# Substitutions in an antibody Fv against an archaeal SCP2 domain-containing protein

The target was an SCP2 domain-containing protein from Archaea: MGQKSGGRKMSGLKTFLEELTKKINEKALNLVKEWIGDKYHGKIIEFEVGDIKGMQKAYHIVFTKKGAKFKEGEYPSPDLIYRSDEETLKGVLAGKIPEKEVRKTWKLIIMGDAHEMDPFSHIVATALKG

The starting Fv, numbered sequentially along its heavy (H:) and light (L:) chains, was: VH: QVQLVQSGAEVKKPGSSVKVSCKASGYTLSDSFTHWVRQAPGQGLEWMGEILPSLAYIDYNQRFKGRVTITADESTSTAYMELSSLRSEDTAVYYCAREKNLFGFIFDIWGQGTLVTVSS VL: DIVMTQTPLSLSVTPGQPASISCRSSQSLLNSFGITLLHWYLQKPGQSPQLLIYEVSNRASGVPDRFSGSGSGTDFTLKISRVEAEDVGVYYCMQGYMAPVTFGQGTKLEIK

Predicted starting complex, target first:
Amino acid sequence: MGQKSGGRKMSGLKTFLEELTKKINEKALNLVKEWIGDKYHGKIIEFEVGDIKGMQKAYHIVFTKKGAKFKEGEYPSPDLIYRSDEETLKGVLAGKIPEKEVRKTWKLIIMGDAHEMDPFSHIVATALKG
Amino acid sequence: QVQLVQSGAEVKKPGSSVKVSCKASGYTLSDSFTHWVRQAPGQGLEWMGEILPSLAYIDYNQRFKGRVTITADESTSTAYMELSSLRSEDTAVYYCAREKNLFGFIFDIWGQGTLVTVSS
Amino acid sequence: DIVMTQTPLSLSVTPGQPASISCRSSQSLLNSFGITLLHWYLQKPGQSPQLLIYEVSNRASGVPDRFSGSGSGTDFTLKISRVEAEDVGVYYCMQGYMAPVTFGQGTKLEIK
Repeated sequence: MGQKSGGRKMSGLKTFLEELTKKINEKALNLVKEWIGDKYHGKIIEFEVGDIKGMQKAYHIVFTKKGAKFKEGEYPSPDLIYRSDEETLKGVLAGKIPEKEVRKTWKLIIMGDAHEMDPFSHIVATALKG
Repeated sequence: QVQLVQSGAEVKKPGSSVKVSCKASGYTLSDSFTHWVRQAPGQGLEWMGEILPSLAYIDYNQRFKGRVTITADESTSTAYMELSSLRSEDTAVYYCAREKNLFGFIFDIWGQGTLVTVSS
Repeated sequence: DIVMTQTPLSLSVTPGQPASISCRSSQSLLNSFGITLLHWYLQKPGQSPQLLIYEVSNRASGVPDRFSGSGSGTDFTLKISRVEAEDVGVYYCMQGYMAPVTFGQGTKLEIK
């Protein structure tokens, strides 16, 4: 359950994903276009706050040839789902928590099309590199 | 030039709080991780936490159990670390450091350090 | 937490002679991108730590080539081919593989 008191609003997963989506469009748009290609409309990556028993809330990013768009809520059939607590989701995405370590302990659950993991991770890593 | 300049030494009583500042110059604070590391007298180095303002990302070493708060003010290019419920064991030099890239925890620029003494 | 163990804790070297410092991690520091996240810092007397070697073997800017790093898996070594007076201080290894990042205990290098 995140920070209580930062001097700045270092808020939860929603704000993190909104800013990450911005950086993807600013720094990794070409990789998004390569990933999406000409073959179909887009891909959806969902982030769920929860555990093996279920989830409390969800967010997703829609990737198309035009870029990435952040959305609140569940999507009916996302291509890939990352489920964990907010701090773990942020840490994995920021490259500060190795996803393999938290998967081994079931702290991070990944569902859906596993082939999408590497391209998505590469886009995120590129967006975060200066 | 790229540098981090910290606030001056402080003497505190047990149970109080201290807030150390770290002013960045020569680069954009919000686009880099800033870390806090402390060193008790004659001892090694202990990582306290980190902040990346542009992604609203903060992480803390759980050893401090909610006593540490890390913040940043982009308008003044200054990061802050506040440690509450001070004990004599918190007597240390507190450093801020910049991470070279966004991955790998490579601390390429360090502040000069701030001595915080918790009186006995 | 990943434990980092340095040996020796203290080292006294005649100027011009080599020095070697070992660092061992409690688990592999190799990430999924094939990068081993082991770094070395030097803290000269009265100064802040300064980056010396990053990712096992890369010298930081301004670091003389008499400093070299090596290792793999869990065993790492910092070498100084010819120790100079300006090299005195405490050397720390650090793992950057995962938070909380952790340092070795330090190796104090002195001139004999």

All structures, and every gain, loss or lack of effect described here, were computed rather than measured.

## Variant 1: H:A56->G

H:A56, in CDR-H2, lay against target M10, and glycine removed its methyl group. The variant scored about level with the starting design, which remained the running best.

H:G56 formed a main-chain hydrogen bond with the backbone of target S11 in place of the M10 contact, and elsewhere L:F33 met target S121. The gains and the loss may have roughly cancelled.

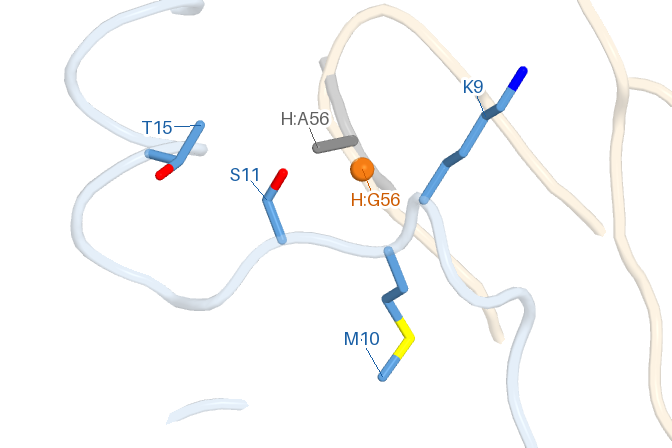
H:A56->G is shown with target K9, M10, S11 and T15, with the old side chain in gray, the new residue in orange and the target residues in blue. These views use one predicted model apiece and draw its polar contacts as dashes; the text counts only contacts that most of the models share.

## Variant 2: H:Y57->W

The ring of H:Y57 in CDR-H2 sat among target F16, K90, G91, A94 and K96. Enlarging it to tryptophan was predicted to be strongly deleterious, and the substitution was dropped.

The variant could not be placed reliably on the target, so its contacts were unknown. Tyrosine lay against a glycine and an alanine, close to the backbone of a target helix, where there was probably little room for a larger ring system.

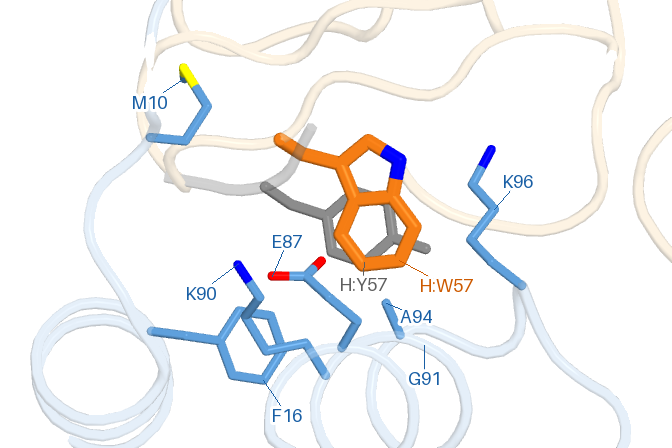
H:Y57->W is shown with nearby target residues, including F16, K90, G91, A94 and K96.

## Variant 3: L:A99->S

Serine added a hydroxyl to L:A99, a CDR-L3 residue that only grazed target K96. This variant scored far below the running best and was discarded.

No dependable model of the complex emerged, and the slight original contact did not explain so large a loss. One possibility was that the hydroxyl disturbed the surroundings of target K96, which formed salt bridges with both H:E50 and H:E99.

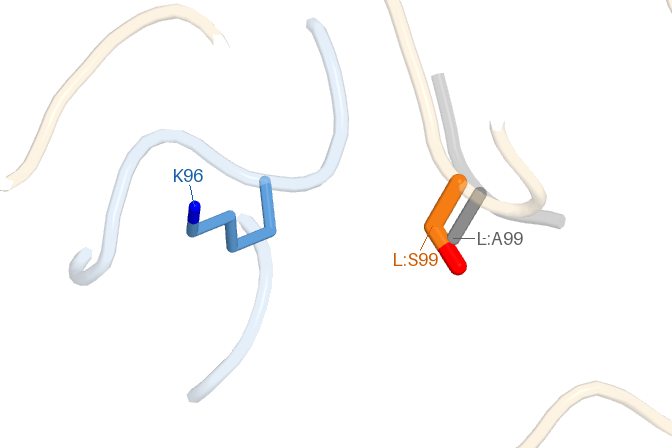
L:A99->S is shown beside target K96.

## Variant 4: H:L102->P

In CDR-H3, H:L102 rested against target L128. With proline in its place, the Fv was predicted to bind better, and it became the running best.

H:P102 kept the contact with target L128 and added one with K129, while L:Y97 now reached target K100. Proline offers a compact nonpolar surface and restricts the backbone, so it may have held the loop in a shape that suited this end of the target helix.

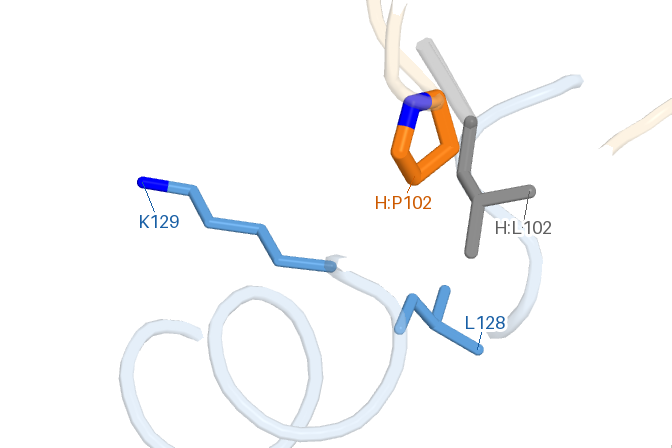
H:L102->P is shown with target L128 and K129.

## Variant 5: H:D31->I

H:D31 in CDR-H1 formed a salt bridge with target K23. Replacing it with isoleucine was predicted to be very harmful, so the aspartate stayed.

The modelled complex was too uncertain for new contacts to be read from it. Isoleucine cannot pair with a lysine's charge, and loss of the salt bridge was the likeliest cause, although a bulky branched side chain could also have altered the loop.

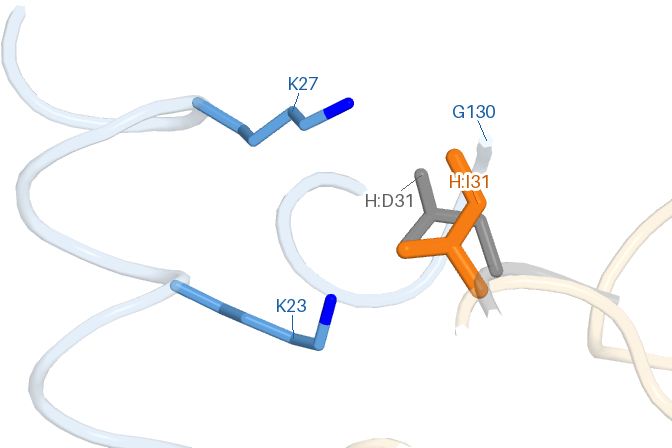
H:D31->I is shown with target K23, K27 and G130.

## Variant 6: H:L55->D

Aspartate replaced H:L55, a CDR-H2 residue nestled among target F16, E19, L20, K23 and L128. The variant was predicted to bind far worse than the running best and was not kept.

No trustworthy binding arrangement was found. The leucine's site was largely nonpolar, and a carboxylate there would probably have paid heavily for shedding water. Repulsion from target E19 may have added to the cost, despite the nearby K23.

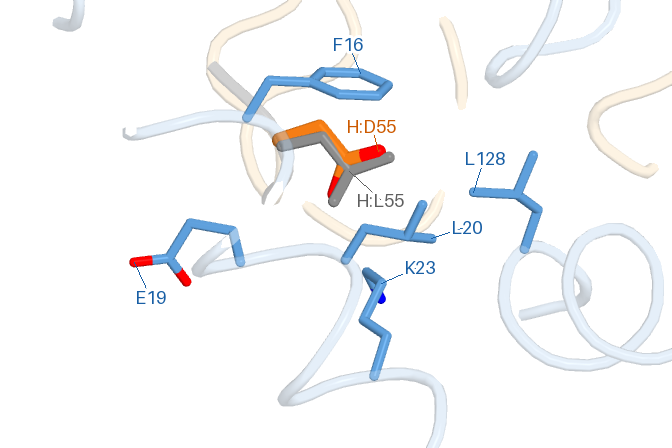
H:L55->D is shown laid onto the earlier design's pose, with target F16, E19, L20, K23 and L128.

## Variant 7: H:L55->F

The same leucine, touching target F16, E19, L20, K23 and L128, was changed to phenylalanine. The substitution was predicted to be neutral, and the running best kept its leucine.

H:F55 reached all the same target residues and also made a backbone hydrogen bond to target S11. The site apparently accepted a larger hydrophobic group without rewarding the extra bulk.

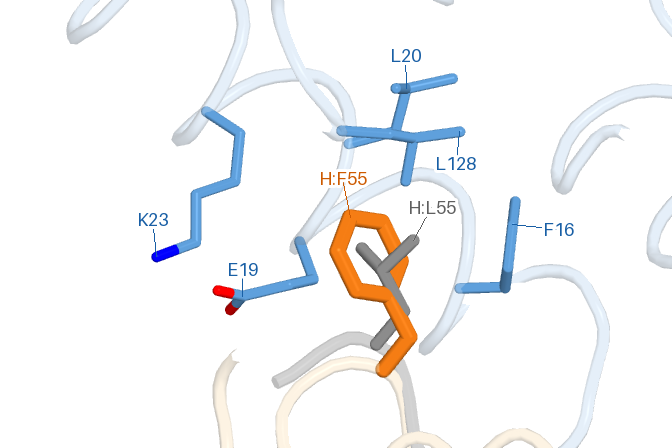
H:L55->F is shown among target F16, E19, L20, K23 and L128.

## Variant 8: H:L55->I

Isoleucine moved the branch point of H:L55, which contacted target F16, E19, L20, K23 and L128, one carbon nearer the backbone. The variant scored below the running best and was set aside.

H:I55 kept the other contacts but no longer touched target L20. Leucine and phenylalanine both reached that residue, which suggested that the shape of the side chain mattered as well as its hydrophobicity.

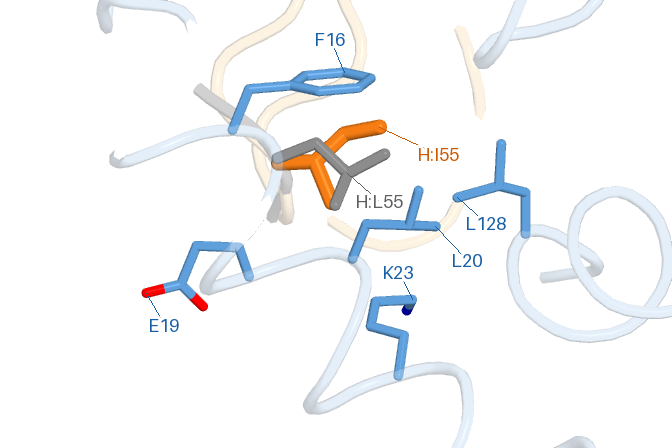
H:L55->I is shown with target F16, E19, L20, K23 and L128.

## Variant 9: L:Y97->F

L:Y97 in CDR-L3 lay against target P98, K100 and E101 and formed a hydrogen bond with E101. Removing its hydroxyl was predicted to be deleterious, and tyrosine was retained.

L:F97 still touched target P98 and E101, but the hydrogen bond and the K100 contact were gone. The hydroxyl probably supplied a useful polar link to this charged patch and helped to position the ring.

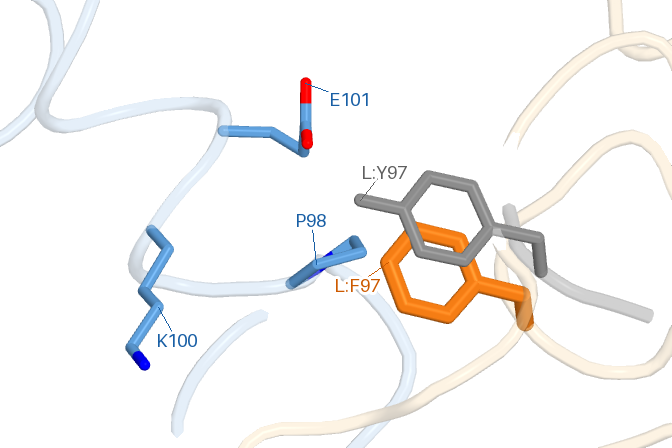
L:Y97->F is shown with target P98, K100 and E101.

## Variant 10: H:A56->G

Glycine again replaced H:A56, this time in the design carrying H:P102, where the alanine made a backbone hydrogen bond to target S11. The variant scored above the running best and took its place.

H:G56 bonded to target S11 backbone to backbone, and H:P53 and H:E74 both gained contacts with target R8. The flexibility of glycine may have let CDR-H2 and the neighbouring framework settle against the target's N-terminal loop. The same substitution had been neutral in the starting design, where it brought no R8 contacts, so its value appeared to depend on the rest of the Fv.

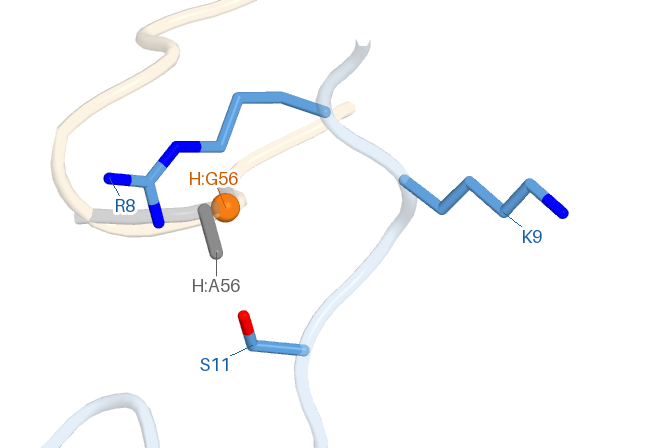
H:A56->G is shown with target R8, K9 and S11.

## Variant 11: H:F105->M

H:F105 in CDR-H3 leaned on target K96. Exchanging it for methionine was predicted to be beneficial, and the substitution joined H:P102 and H:G56 in the running best.

H:M105 still touched target K96, and a new hydrogen bond linked the backbones of L:A99 and that lysine. A slimmer, more flexible side chain may have preserved the nonpolar contact while allowing CDR-L3 to approach more closely.

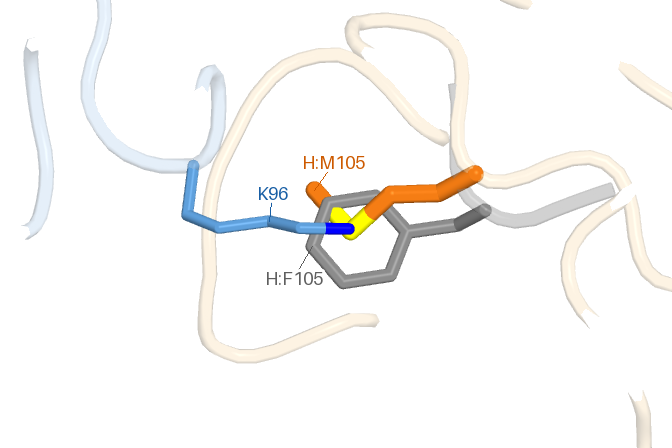
H:F105->M is shown beside target K96.

## Variant 12: H:L55->I

In the updated running best, H:L55 touched target F16, E19, L20 and K23 and made a backbone hydrogen bond to target S11. Isoleucine in this background was predicted to be very harmful and was rejected.

H:I55 touched only target F16 and E19, having lost L20, K23 and the hydrogen bond. As before, branching next to the backbone seemed to keep the side chain from filling the site. The wider loss of contacts was consistent with the larger penalty this time.

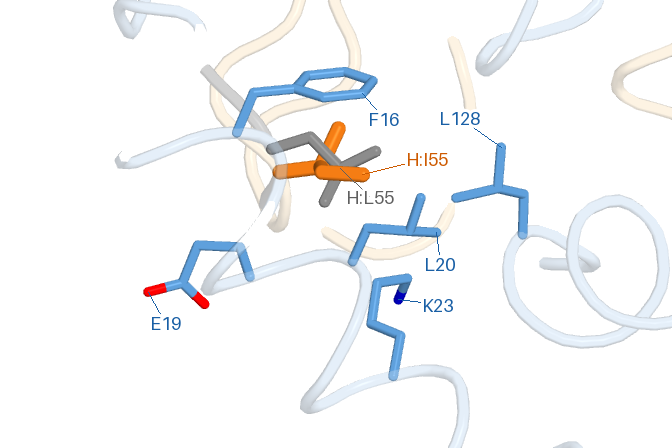
H:L55->I is shown among target F16, E19, L20, K23 and L128.

## Variant 13: L:Y97->H

Histidine replaced L:Y97, which still contacted target P98, K100 and E101 and held its hydrogen bond to E101. The variant scored far below the running best and was not carried forward.

L:H97 touched only target P98. Other hydrogen bonds also disappeared: L:Q27 to target E101, and the backbone bonds of L:L30 with target K100 and L:A99 with target K96. The shorter, more polar ring probably could not span the same distance, and the spread of the losses suggested that tyrosine helped to seat the surrounding light-chain loops.

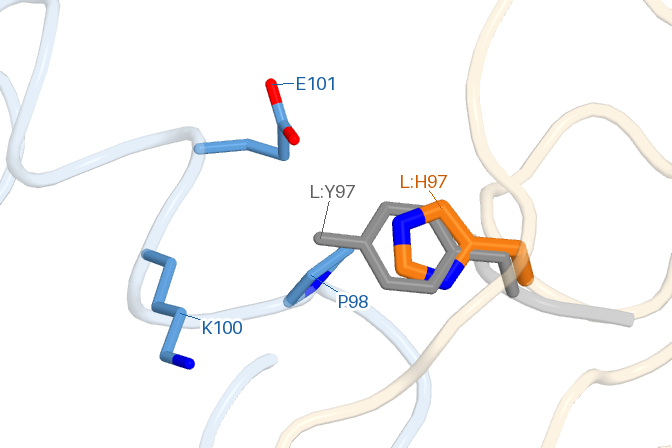
L:Y97->H is shown with target P98, K100 and E101.

## Variant 14: H:L55->M

Methionine put an unbranched side chain in place of H:L55, which lay against target F16, E19, L20 and K23 and had a backbone hydrogen bond to S11. The variant was predicted to bind about as well as the running best, which was left unchanged.

H:M55 kept that packing and added target L128, but the S11 bond was lost, as was the contact between H:P53 and target R8. These changes may have offset each other. Like phenylalanine, and unlike isoleucine, methionine reached target L20.

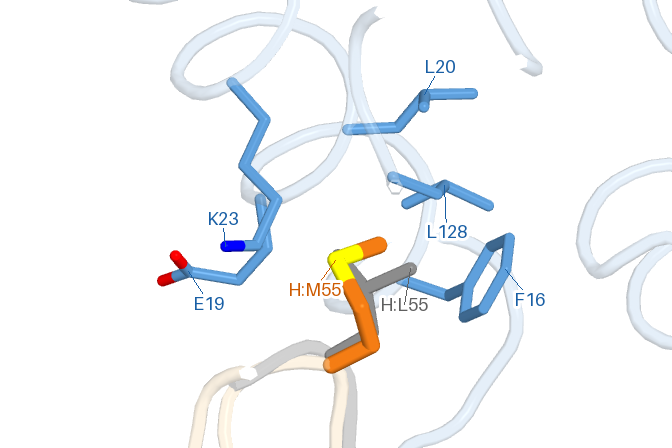
H:L55->M is shown with target F16, E19, L20, K23 and L128.

## Variant 15: H:Y57->F

Phenylalanine removed the hydroxyl from H:Y57, whose neighbours were target F16, K90, G91, A94 and K96. The substitution was predicted to be harmless but offered no clear gain, so tyrosine stayed.

H:F57 made the same contacts. The six-membered ring therefore seemed to do the work here, in contrast to L:Y97, where removing the hydroxyl had cost a hydrogen bond to the target.

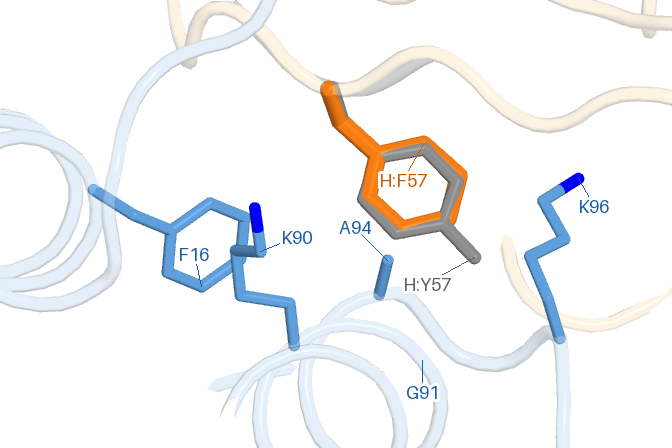
H:Y57->F is shown with target F16, K90, G91, A94 and K96.

## Final design: H:A56->G/H:L102->P/H:F105->M

The best design overall was variant 11, which scored far above the starting Fv and had a confidently predicted interface.

Its sequence was: VH: QVQLVQSGAEVKKPGSSVKVSCKASGYTLSDSFTHWVRQAPGQGLEWMGEILPSLGYIDYNQRFKGRVTITADESTSTAYMELSSLRSEDTAVYYCAREKNPFGMIFDIWGQGTLVTVSS VL: DIVMTQTPLSLSVTPGQPASISCRSSQSLLNSFGITLLHWYLQKPGQSPQLLIYEVSNRASGVPDRFSGSGSGTDFTLKISRVEAEDVGVYYCMQGYMAPVTFGQGTKLEIK

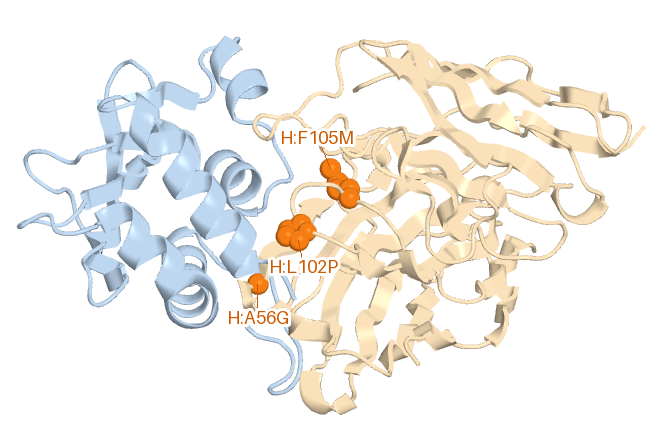
The final complex is shown with the target in pale blue, the Fv in pale orange and H:A56->G/H:L102->P/H:F105->M marked by orange spheres.

## What the predictions favored against this target

The predictions favored hydrophobic CDR-H2 side chains of particular shapes. At H:55, leucine, phenylalanine and methionine all reached target L20 and scored alike, whereas isoleucine and aspartate were penalized. At H:57, tyrosine or phenylalanine suited the surface around target F16, G91 and A94.

Charged target residues were best met by polar partners. The models favored aspartate at H:31, opposite target K23, and tyrosine at L:97, with its ring against target P98 and a hydrogen bond to E101. Target K96 was held by salt bridges from H:E50 and H:E99, packing from H:F33, H:Y57 and H:M105, and a backbone bond from L:A99. The two glutamates and H:F33 were never varied, so their importance was inferred from contacts alone.

The predicted gains came from smaller or slimmer residues that appeared to improve loop fit: proline at H:102 against target L128 and K129, glycine at H:56 beside target S11 once that proline was present, and methionine at H:105. The predictions argued against a negative charge or branching next to the backbone at H:55, tryptophan at H:57, isoleucine at H:31, serine at L:99, and phenylalanine or histidine at L:97.